Biochemist: A protein surface that mixes charged, polar and hydrophobic side chains poses a problem: a binder must cover the greasy parts while repaying the polar ones for the water they lose. Here that surface belongs to a SpoVT-AbrB domain-containing protein from Pseudoalteromonas, and the binder is a nanobody, numbered sequentially along its chain.

The target sequence is MFFKTTVWSSGKPNNITGAGFGIRIPKEIKENIFSEQWGHVLIKTNNHSFKVDITPGFWNKCNELRNPQIGLWLIENKLNHWKSGFPSEVGVEYLGSQDFKLTTI

The starting nanobody is QVQLVESGGGVVQTGDSLMLSCTVSGHAISEFYTGWFRQTPRKQREFVAAILLRDGVEIYGNSVKGRFTVSRDNAKNMVYLRMNSLKPEDTAVYFCAVGMETLRNLNILDDGSYWGQGTQVTVSS

Structural biologist: All the structures and binding effects I describe are computed, not measured. Each mutant is compared with the template, meaning the best design so far.

Biochemist: Take Y33Q, in the binder's CDR1. The starting design has no reliable pose, so the tyrosine has no known partners. Is the mutant predicted to be less effective at binding?

Structural biologist: No, more effective, and it becomes the template. Q33 hydrogen-bonds to E28 on a target helix. A flexible amide may suit that carboxylate better than a bulky ring does.

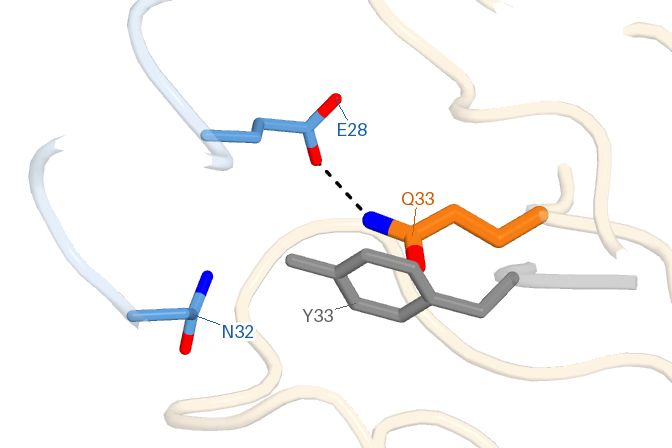
Y33Q beside target E28 and N32, with the old side chain gray, the new one orange and the target's residues blue. In every panel, a dashed line is a polar contact in that particular model; the description keeps to bonds found in a majority of the models.

Biochemist: N105, in CDR3, only grazes target N32. Would you expect N105L to loosen the hold?

Structural biologist: No, the predicted hold is about the same, and the template stays. The leucine finds no lasting partner, and the binder's L106 loses its contact with target M1. The asparagine probably contributes little.

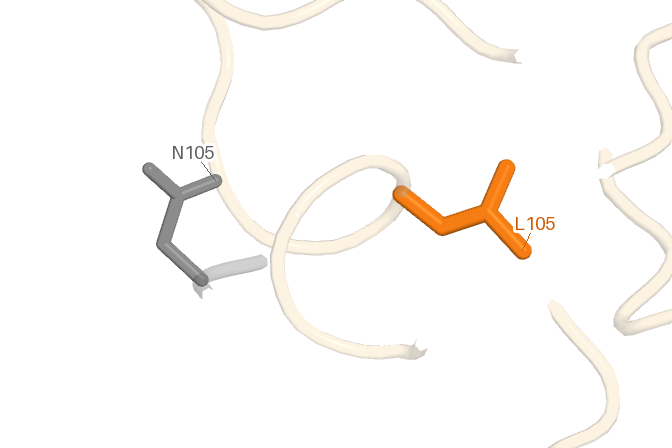
N105L, with the old binder laid onto the new pose and no target residue near enough to draw.

Biochemist: Its neighbor R104 brushes target E31 and N32. True or false: R104Q changes predicted binding very little.

Structural biologist: False; it deteriorates sharply, and no convincing pose remains. Such light contacts hardly explain that, though a positive charge may matter near the acidic E28 and E31.

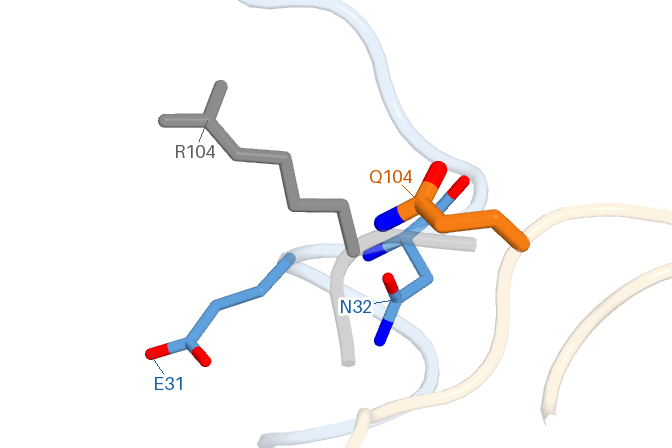
R104Q laid onto the earlier pose, with target E31 and N32.

Biochemist: I59, in CDR2, rests against target M1, while L103, in CDR3, just reaches target N32. Does I59F/L103I push predicted affinity up or down?

Structural biologist: Far down, with no dependable pose. Both mutations keep hydrophobic character but alter shape, so poor fit is plausible. This pair cannot tell us which is responsible.

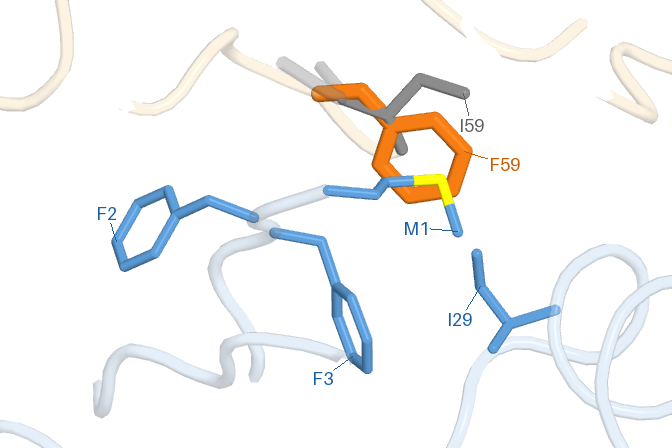
I59F with target M1, F2, F3 and I29.

Biochemist: Back to N105 and its glancing contact with target N32. Would N105E outcompete the template?

Structural biologist: No, it is predicted to lose, and its pose is uncertain. Since leucine is tolerated here, I suspect the added negative charge, which would be unwelcome near an acidic helix.

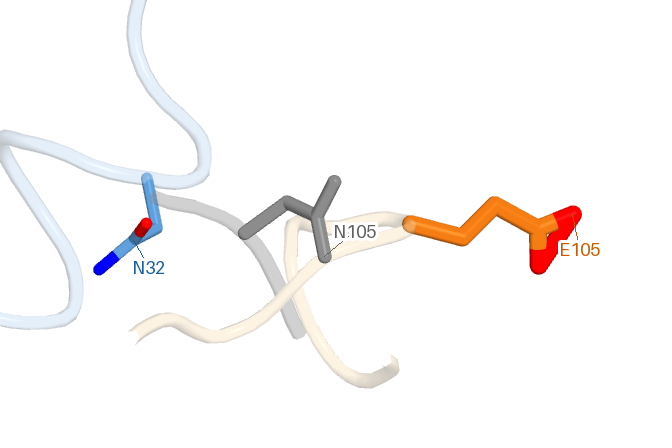
N105E laid onto the earlier pose, with target N32.

Biochemist: D55, in CDR2, lies at the fringe of target P26, K27 and E28. My colleague thinks D55S binds more poorly than the template. Do the predictions agree?

Structural biologist: No, they have it binding more strongly, so D55S joins Y33Q in the template. S55 packs against E28 and hydrogen-bonds to it through both backbone and side chain. A hydroxyl can donate to that carboxylate, whereas aspartate would tend to repel it.

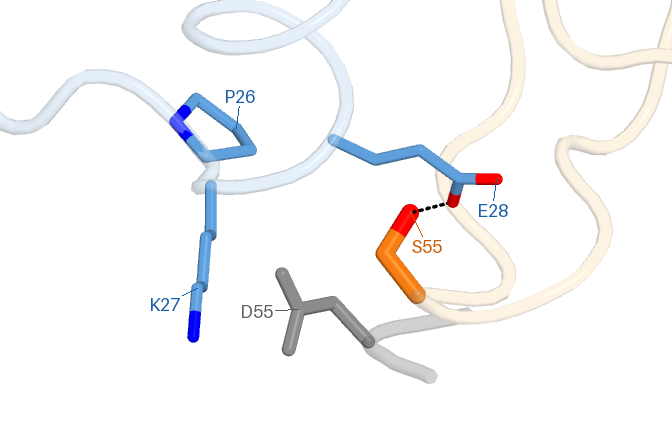
D55S with target P26, K27 and E28.

Biochemist: In this template, L103 leans on target N32, and L106 on target M1 and Y94. Does L103G/L106S make the binder less effective?

Structural biologist: Yes, far less, by prediction. G103 scarcely reaches N32 and S106 has no stable contact, although the binder's I108 now meets N32. Losing two large hydrophobic side chains probably costs too much packing, but I cannot divide the blame.

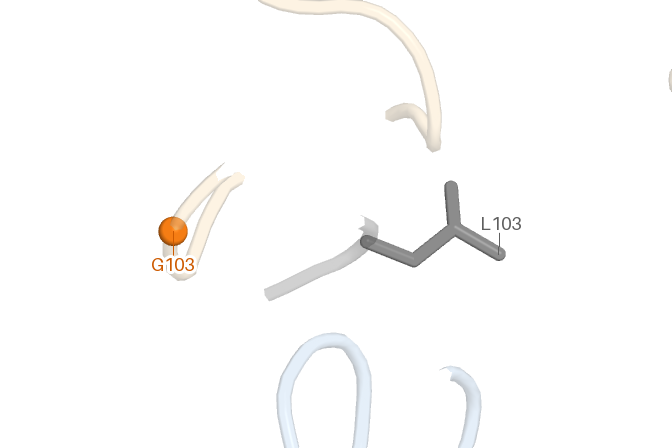
L103G, with the old binder laid onto the new pose and no target residue within drawing range.

Biochemist: S55 has its packing and hydrogen bonds with target E28. Would you expect S55G to loosen the hold?

Structural biologist: Yes, the modelled hold loosens. Glycine only skims E28, and the hydrogen bonds are gone. That suggests serine offers something of its own, beyond removing a negative charge.

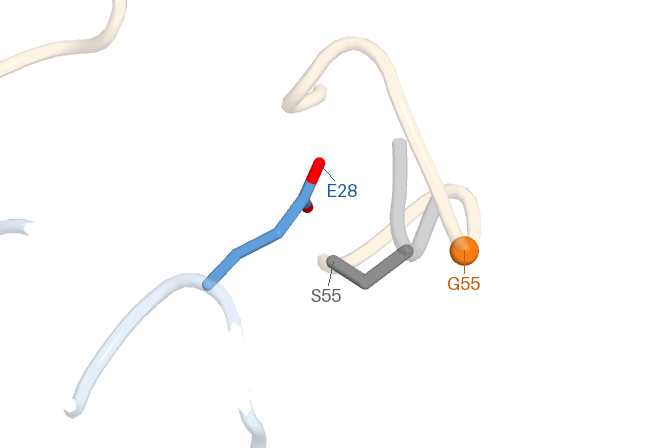
S55G with target E28.

Biochemist: L52, also in CDR2, packs against target E28 and I29. True or false: L52T makes little difference to predicted binding.

Structural biologist: False; binding deteriorates greatly, and the pose is no longer trustworthy. Threonine is shorter and more polar, so it probably cannot cover I29 and the hydrocarbon stem of E28 as leucine does.

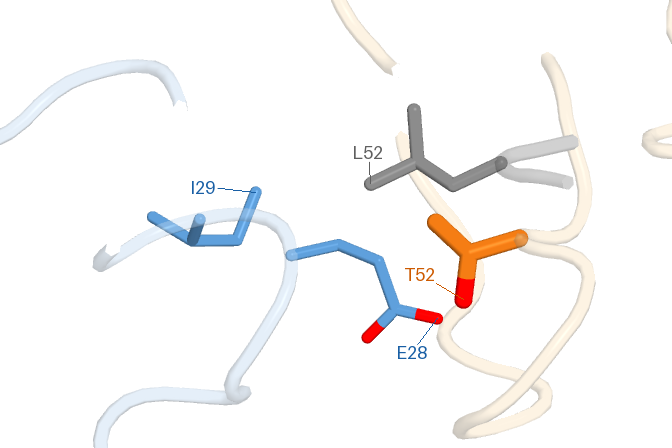
L52T with target E28 and I29.

Biochemist: V57, further along CDR2, sits against P26 in a target loop. Does V57M move affinity up or down?

Structural biologist: Neither, the prediction suggests, so the template keeps valine. Methionine reaches target F3 and I29 as well as P26. The binder's R104 gains hydrogen bonds to the backbone of target N32 and I33, and its K65 meets target E93, but its N62 loses a hydrogen bond to E93. More contacts need not mean a better design.

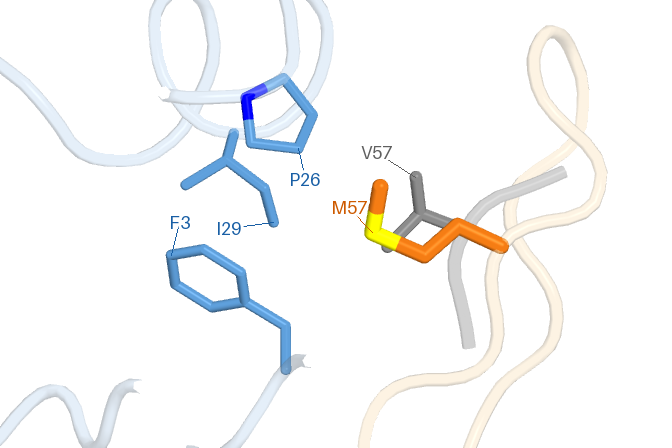
V57M with target F3, P26 and I29.

Biochemist: Consider I59 again, resting on target M1. Would I59Y outcompete the template?

Structural biologist: No, it is expected to lose heavily, with no credible pose. An aromatic ring may not fit against the start of the target's strand. That would also account for the I59F mutant, without clearing its accompanying L103I.

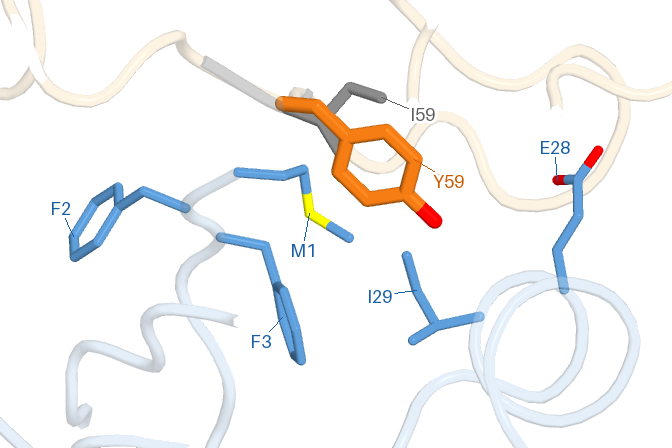
I59Y laid onto the earlier pose, with target M1, F2, F3, E28 and I29.

Biochemist: L53, in CDR2, makes only slight contact with target E28. Is my colleague right that L53W should bind more poorly?

Structural biologist: Yes, the prediction sides with your colleague. Tryptophan touches E28 just as lightly, so its bulk buys no new packing. The contacts don't show why it is actually worse.

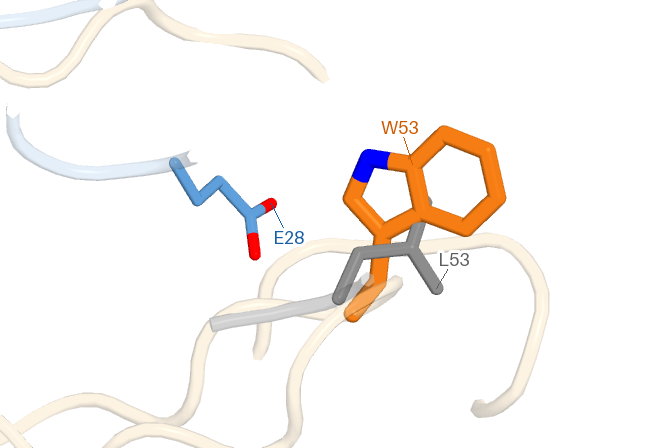
L53W with target E28.

Biochemist: With L53 grazing target E28 and L103 packed against target N32, does L53F/L103I render the binder less effective?

Structural biologist: Yes, less effective in the model. F53 still only grazes E28, while I103 packs against both N32 and I33. The loss echoes the tryptophan result at 53, but either mutation could be responsible.

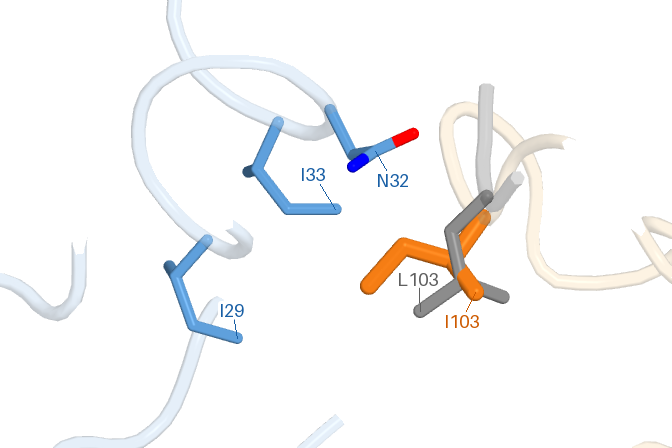
L103I with target I29, N32 and I33.

Biochemist: Would you expect L103T alone to loosen the hold, given the leucine's packing on target N32?

Structural biologist: Yes, it is predicted to loosen. Threonine makes only faint contact with E31 and N32, and the binder's L106 picks up N32 without making good the loss. Position 103 seems to need leucine's reach and shape.

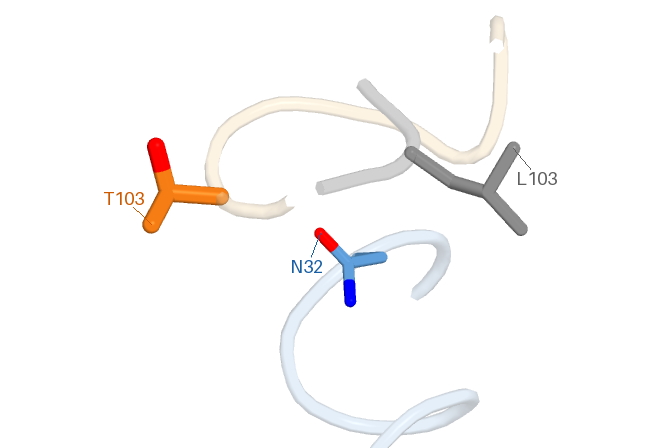
L103T, with the old binder laid onto the new pose, beside target N32.

Biochemist: Q33 now only brushes target E28, while S55 hydrogen-bonds to it and packs against it. True or false: Q33R/S55D changes predicted binding very little.

Structural biologist: False; it improves, and this becomes the template. R33 forms a salt bridge with E28 and a hydrogen bond to N32. D55 has no persistent contact, while the binder's R104 packs on target I33 and hydrogen-bonds to its backbone. This mutant differs from the earlier Y33Q template only at 33, so arginine earns the credit over glutamine, probably by pairing its charge with E28.

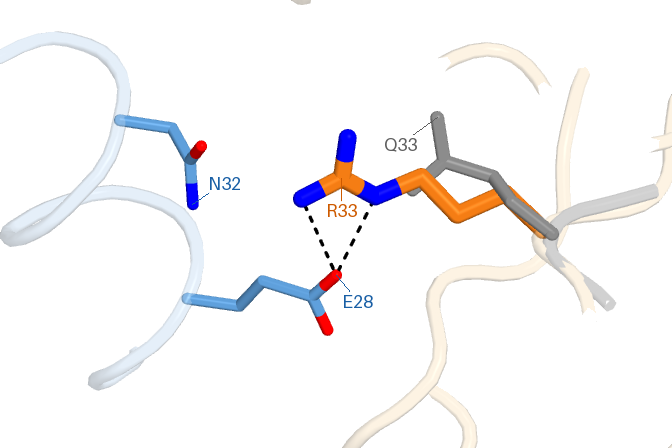
Q33R with target E28 and N32.

Biochemist: So R33 engages target E28 and N32, and L53 now hydrogen-bonds to E28 through its backbone. Does R33Q/L53G push affinity up or down?

Structural biologist: Steeply down, as computed. Q33 keeps the bond to N32 but cannot form the salt bridge, and G53 hardly meets E28. Elsewhere in the binder, R54 loses its backbone bond to E28 and its salt bridge with E31, V57 replaces L52 against I29, and D55 comes close to the like charge of E28. CDR2 seems to shift, and both mutations may contribute.

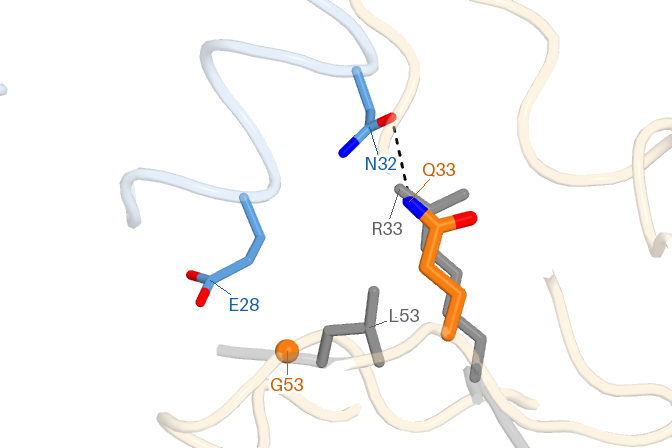
R33Q/L53G with target E28 and N32.

Biochemist: L53 has that backbone bond to target E28, and N105 now has no regular partner. Would L53G/N105L outcompete the template?

Structural biologist: No, it is predicted to lose by a wide margin. G53 only skims E28, and L105 contacts nothing consistently. The binder also loses the R33 bond to N32, the L52 packing on I29 and the R54 backbone bond to E28. N105L was about neutral in an earlier template, so I suspect glycine, which may leave CDR2 too flexible.

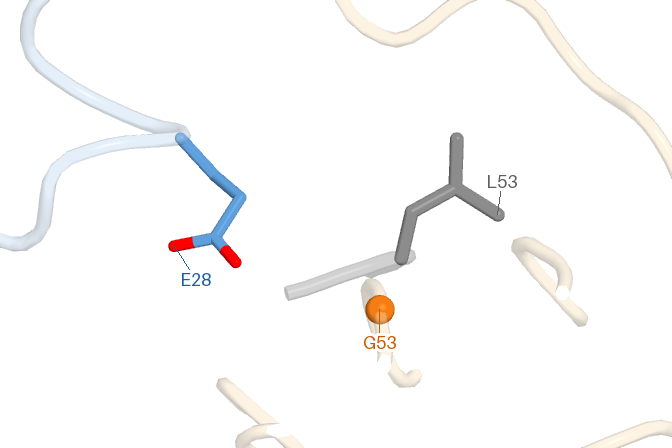
L53G with target E28.

Biochemist: Which design comes out best overall?

Structural biologist: The Q33R/S55D mutant. With aspartate restored at 55, it differs from the start only by Y33R. It is predicted to bind far better, though confidence in its interface is moderate.

Its sequence is QVQLVESGGGVVQTGDSLMLSCTVSGHAISEFRTGWFRQTPRKQREFVAAILLRDGVEIYGNSVKGRFTVSRDNAKNMVYLRMNSLKPEDTAVYFCAVGMETLRNLNILDDGSYWGQGTQVTVSS

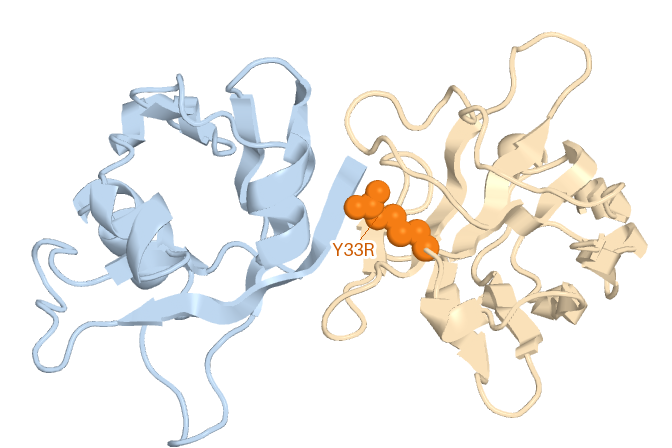
The final complex, with the target pale blue, the binder pale orange and the side chain that differs from the start as orange spheres.

Biochemist: What does this target want from a binder?

Structural biologist: The predictions favor positive charge and hydrogen-bond donors facing its acidic helix. The binder's R33 pairs with E28, R54 pairs with E31, and R104 bonds to the backbone of N32 and I33. The backbone at binder positions 53 and 54 also holds E28. Serine beats aspartate and glycine at 55 alongside Q33, but is untested with R33.

They also favor well-fitted aliphatic side chains: the binder's L52 on E28 and I29, V57 or methionine on P26, I59 and L106 on M1, and L103 on N32 and I33. The framework adds Y60 against target F2, and N62 and K65 against target E93, though none of these is mutated here.

The changes they disfavor are removing the charge at 104, adding an acid at 105, shortening the leucines at 52 and 103, putting aromatic rings at 53 or 59 and, probably, placing glycine at 53.